# Mutating a minibinder against an Adhaeribacter DUF2642 protein

Our target was a DUF2642 domain-containing protein from Adhaeribacter, possibly one domain of it: MGKRQFRISQKEMLSKTNELLGRKVQVILAGNRVLTGSIEDLSASELLLKDARFNLHRILPNDVREVVYDQETLY

We started from this 93-residue minibinder: SLTYWRRLMREFARLSPAEAAEEARRFGLTANADGGYDVTDDRAAVRFFREQGGDKEIFLLMLNAFLNAQGAPAENQVRVLTRISDIIDAALQ

Predicted structure:
Amino acid sequence: MGKRQFRISQKEMLSKTNELLGRKVQVILAGNRVLTGSIEDLSASELLLKDARFNLHRILPNDVREVVYDQETLY
Amino acid sequence: SLTYWRRLMREFARLSPAEAAEEARRFGLTANADGGYDVTDDRAAVRFFREQGGDKEIFLLMLNAFLNAQGAPAENQVRVLTRISDIIDAALQ
Repeated sequence: MGKRQFRISQKEMLSKTNELLGRKVQVILAGNRVLTGSIEDLSASELLLKDARFNLHRILPNDVREVVYDQETLY
Repeated sequence: SLTYWRRLMREFARLSPAEAAEEARRFGLTANADGGYDVTDDRAAVRFFREQGGDKEIFLLMLNAFLNAQGAPAENQVRVLTRISDIIDAALQ
């Protein structure tokens, strides 16, 4: 079937914590920066992103423009 | 720690224009007029992925660092990362 890309805005992010925790994502930040990894924790004070080399990136929620992820879809 | 990420970003940021173009070609990319990259050589991307050890997530992390260090627009980065991931997935089937 196909893949669908989901985009979660900064404003929606905290209300969708259950959907986002543990998910592999691309985090779009201010200044055209993009970080890829898995969300280890998400709160009002920080987003913790673990990359493929297990480094933790501490991201301020106000710096996030969008969180992007792909999910396979079925009918 | 962030030591690996910071080192990788620094190394890619120091590339001359000619070196950056060569690195992009290894990823299967060609620079475009908008300051980003187009995916133009699927076979090159797969070859480079295998040369780098064949771990997709580590390869995409390296590509992510390259795109950030070269200042590619964020939407271009998302598009390129997504496309290269799909190319690798297809090659692994």

The site lay mostly on the target's strands. It combined hydrophobic I28, V34 and L35 with charged residues such as K3, R7, K24 and D70, and loop residues N32, A52 and R53. The binder met it mainly through helices 1, 4 and 5.

Every structure here, and every gain, loss or tie, is a computational estimate rather than a measurement. We compared each design with the best so far, the working design.

## L2K

As a variant of the starting design, L2K was predicted to bind about equally well. In the binder's opening loop, L2 had rested against target H57, while lysine found no lasting partner. That contact seemed dispensable, and we kept the starting design.

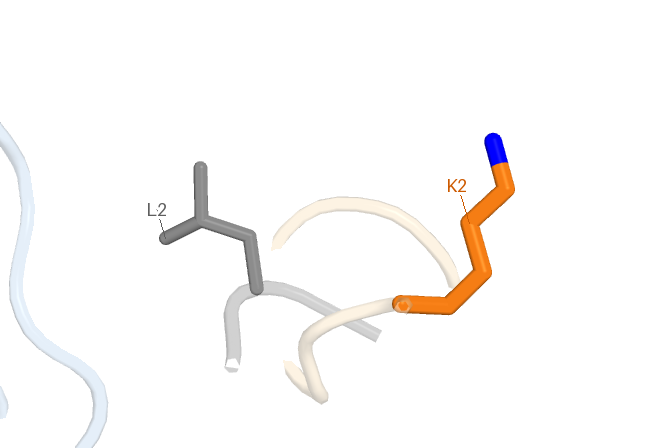
L2K, with the old binder laid onto the new pose and no target residue near enough to draw; close-ups show old side chains in gray, new ones in orange and target residues in blue. Dashes in these pictures mark polar contacts in a single prediction; the discussion ignores those that don't recur across predictions.

## E57M

When we assessed E57M, it fell far below the working design in predicted binding. Binder E57, on helix 4, had lain against target K24 and formed a salt bridge with it. With uncharged methionine, no reliable complex emerged, suggesting that the charge pair mattered.

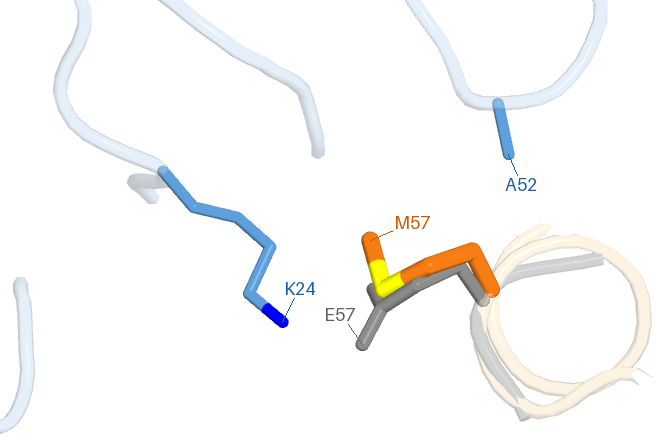
E57M laid onto the earlier design's pose, with target K24 and A52.

## E57D

Against the working design, E57D won on predicted affinity. Aspartate, one carbon shorter, kept the salt bridge to target K24 without lying along it. Binder K56 also no longer sat close to K24, so relief of that repulsion may have contributed. This became the working design.

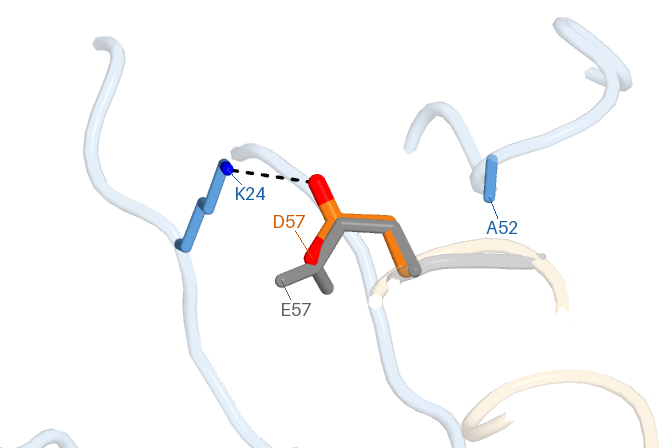
E57D beside target K24 and A52.

## L61F + E75K + L81K

Here's what L61F + E75K + L81K did: it lowered predicted affinity. On helix 4, phenylalanine kept leucine's contacts with target D51, A52 and R53. On helix 5, K81 added a hydrogen bond to target Q26, but K75 gave up the salt bridge to target R7. Binder D89 gained a bridge to target K3, while binder N64 lost its bond to the target's T36 backbone. The charge reversal at 75 was a plausible cause, though not isolated.

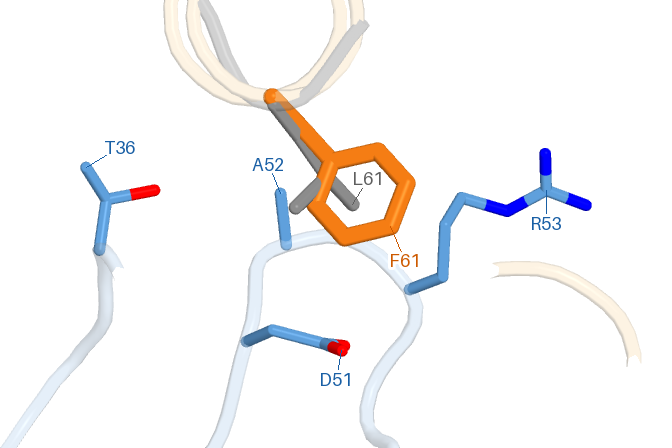
L61F among target T36, D51, A52 and R53.

## T82R + R83E

By the model's estimate, T82R + R83E probably boosted affinity. On helix 5, T82 had hydrogen-bonded to target Q5. The longer, positive arginine instead formed a salt bridge with target D70, despite the nearby positive K3. Position 83 had no consistent contact before or after. The new bridge may explain the gain, but the mutations came together, and we carried both forward.

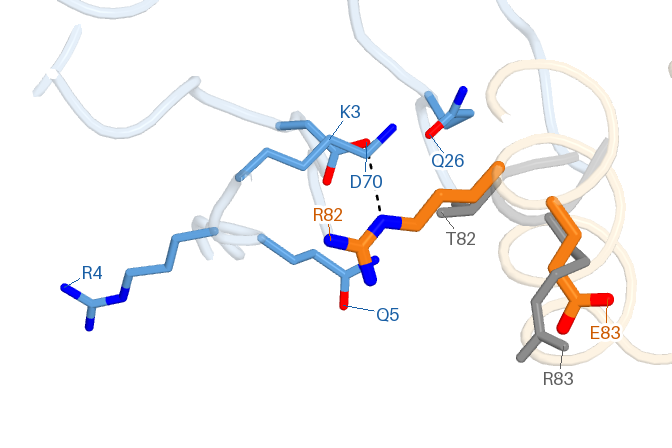
T82R + R83E with target K3, R4, Q5, Q26 and D70.

## S1G + D57I + N68F

The S1G + D57I + N68F variant was a far weaker binder in the prediction. It could not be placed on the target with confidence. Binder S1 had only grazed target N55, but on helix 4, D57 had paired with K24 and N68 had hydrogen-bonded to the V34 backbone. Hydrophobic side chains can do neither job, so either loss could have mattered.

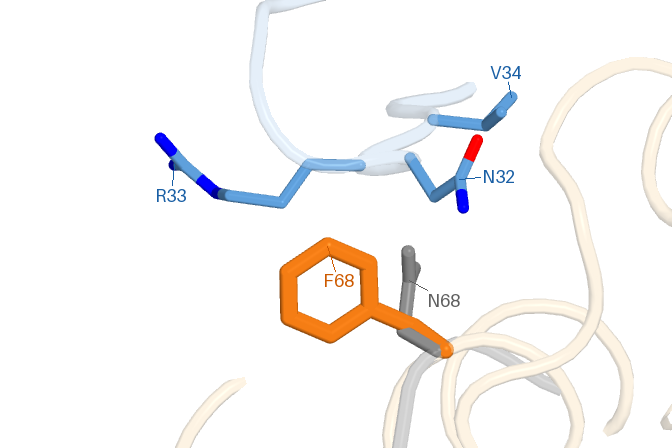
N68F laid onto the earlier design's pose, with target N32, R33 and V34.

## I58F + A74S

We assessed I58F + A74S, and its computed binding was far below the working design's. On helix 4, F58 still touched target R53. On helix 5, S74 kept alanine's contact and backbone hydrogen bond with target N32. Both side chains grew, but the contacts did not explain the drop.

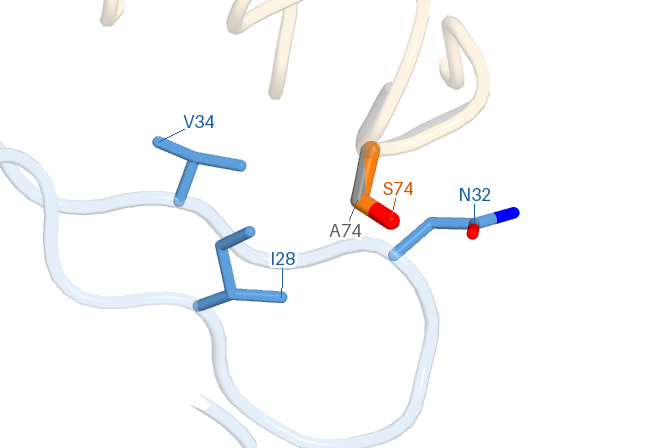
A74S near target I28, N32 and V34.

## N64Q + N68F + A72M

Against the working design, N64Q + N68F + A72M lost heavily on predicted affinity. No dependable binding arrangement appeared. The two helix 4 asparagines had bonded to the target's backbone, N64 at V34 and T36, and N68 at V34, while loop residue A72 only brushed target N32. Backbone hydrogen bonds demand precise geometry, which a longer glutamine or a phenylalanine ring may have upset.

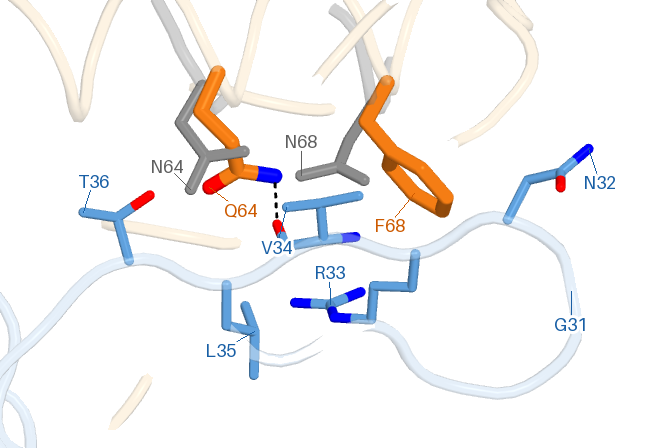
N64Q + N68F with target G31, N32, R33, V34, L35 and T36.

## S1Y + A74V

And here's what S1Y + A74V did: it sharply reduced predicted affinity. Tyrosine at the binder's tip found no stable contact. V74 touched target I28 and V34 as well as N32, but the backbone hydrogen bond at 74 disappeared, as did binder Q77's bond to the N32 backbone. Valine's branching may have hindered a close approach.

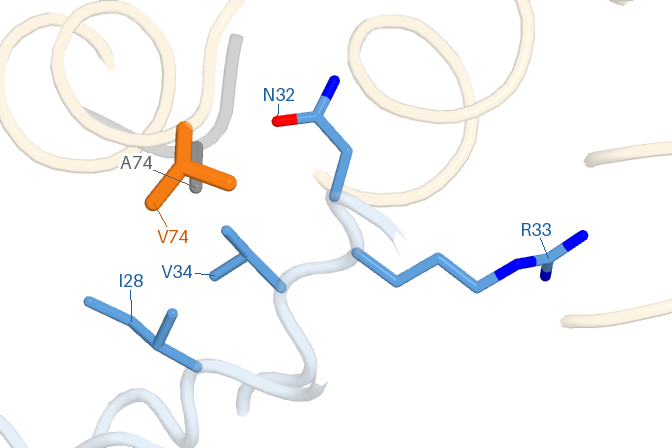
A74V among target I28, N32, R33 and V34.

## Y4W + W5Q + E75D

According to the model, Y4W + W5Q + E75D probably weakened binding. On helix 1, W4 kept the contact with target R53, and on helix 5, D75 kept the bridge to R7. But where binder W5 had nestled against target L35 and H57, glutamine only skimmed the surface. Losing that aromatic ring seemed the likeliest cost.

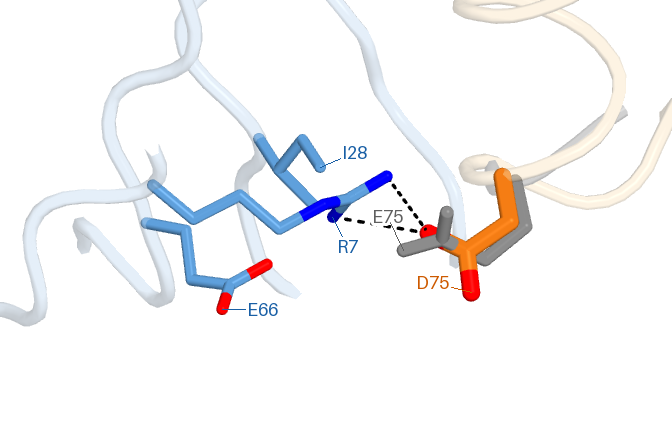
E75D with target R7, I28 and E66.

## I58M + L61Q + E75W

As a variant of the working design, I58M + L61Q + E75W was a weaker predicted binder. M58 touched target A52 as well as R53. Q61 let go of R53 but hydrogen-bonded to D51 and the A52 backbone. W75 lay against target R7 and I28, without the salt bridge. The new contacts apparently did not repay the lost ones.

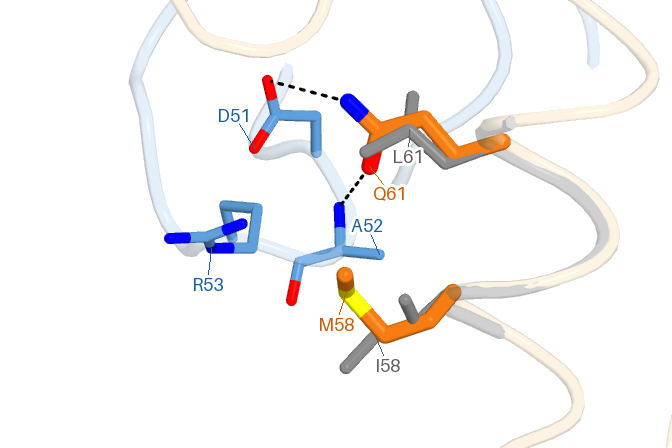
L61Q + I58M beside target D51, A52 and R53.

## L61W

Assessed on its own, L61W was predicted to perform much like the working design. Tryptophan kept leucine's contacts with target D51, A52 and R53, and added a hydrogen bond to D51. There seemed to be room for a large ring, but no clear reward, so leucine stayed.

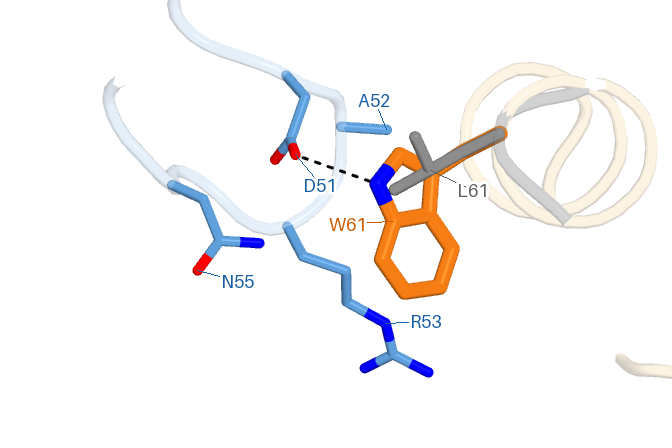
L61W with target D51, A52, R53 and N55.

## I58V + L61Y

Against the working design, I58V + L61Y roughly tied on computed affinity. The smaller V58 made only glancing contact with target A52 and R53. Y61 kept leucine's contacts and hydrogen-bonded to target D51, while binder Y4 gained a bond to R53. Gains and losses may have cancelled, and we kept neither mutation.

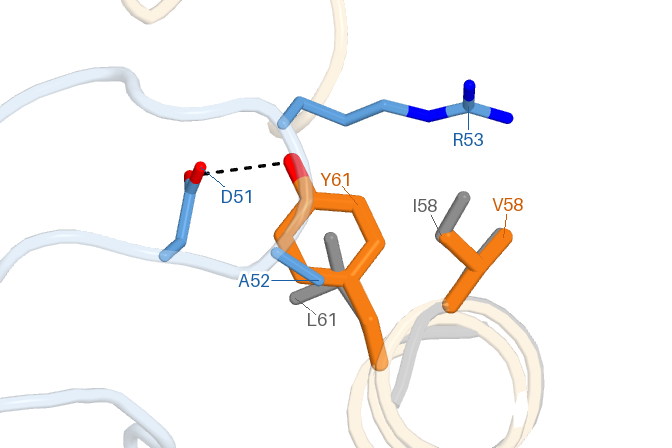
L61Y + I58V beside target D51, A52 and R53.

## L61Y + A74K + R82H

Here's what L61Y + A74K + R82H did: it cut predicted affinity steeply. The complex could no longer be modelled reliably. Y61 had just been tolerated, so suspicion fell on helix 5. Lysine brought bulk and charge to where alanine had met target N32, and the shorter, mostly neutral histidine was a poor substitute for arginine's bridge to D70.

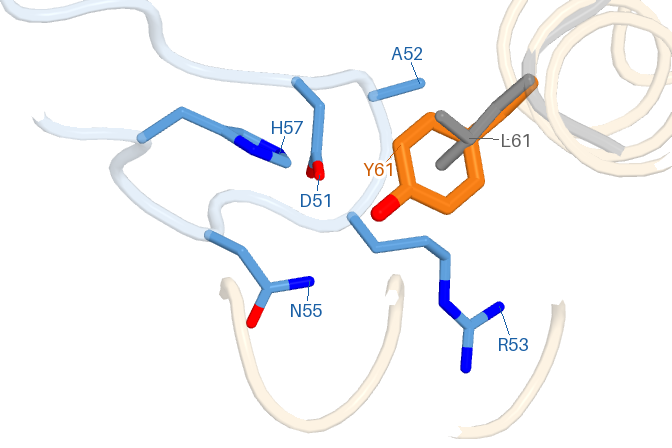
L61Y laid onto the earlier design's pose, with target D51, A52, R53, N55 and H57.

## Y4W

By the model's reckoning, Y4W alone probably left affinity about unchanged. Both rings lay against target R53, and aromatic faces generally suit arginine. The working design stayed as it was.

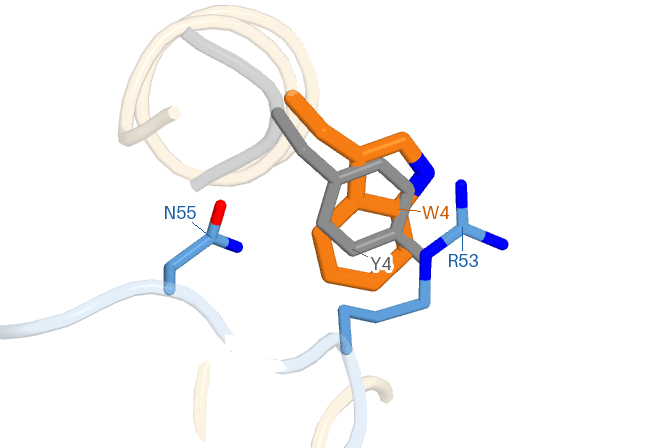
Y4W near target R53 and N55.

## Y4W + W5F + M9E

As a variant of the working design, Y4W + W5F + M9E was a stronger predicted binder. All three sat on helix 1. W4 still met target R53, and F5 preserved the contacts with L35 and H57. Where M9 had no regular partner, glutamate formed a salt bridge with target R33, although binder R6 now sat near that positive charge too. Binder T3 gained contact with N55, and L2 left H57. The bridge was an appealing explanation, but M9E was never isolated. We kept all three.

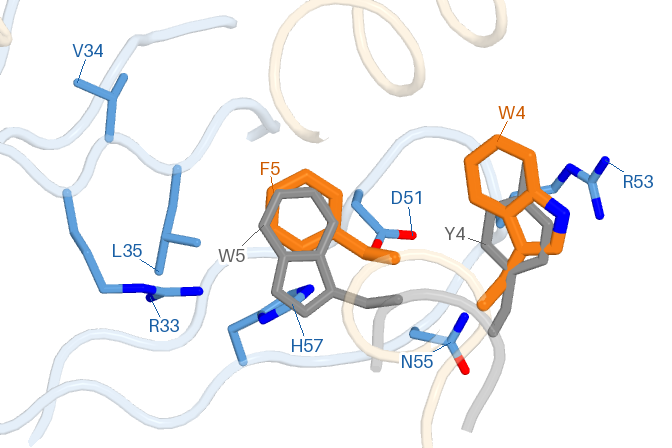
W5F + Y4W with target R33, V34, L35, D51, R53, N55 and H57.

## What this target wants from a binder

The best design carried Y4W + W5F + M9E + E57D + T82R + R83E. It had a confidently modelled interface and far better predicted binding than the start: SLTWFRRLEREFARLSPAEAAEEARRFGLTANADGGYDVTDDRAAVRFFREQGGDKDIFLLMLNAFLNAQGAPAENQVRVLREISDIIDAALQ

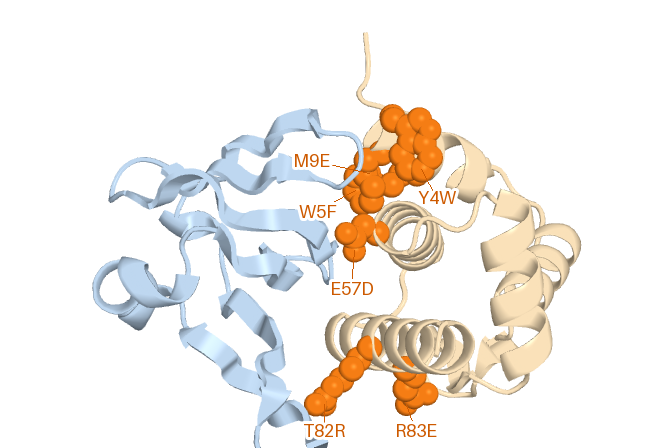
The whole final complex, with the target in pale blue, the binder in pale orange and side chains that differ from the start as orange spheres.

The predictions favored complementary charges. The clearest case was binder position 57, where aspartate beat glutamate opposite target K24 and hydrophobic replacements fared badly. With evidence only from combined mutations, they also favored glutamate at 9 for target R33, glutamate at 75 for R7 and arginine at 82 for D70.

They favored aromatic rings at binder position 4, against target R53, and at 5, against L35 and H57. Isoleucine at 58 and leucine at 61 sufficed beside the R53 loop, though 61 also accepted larger rings.

Finally, they favored keeping binder N64 and N68 for the target's backbone, and a small alanine at 74 beside N32. Every design that changed one of these was predicted to bind far worse, though always alongside other mutations. The predictions argued against trading these close polar contacts, or the salt bridges, for extra bulk.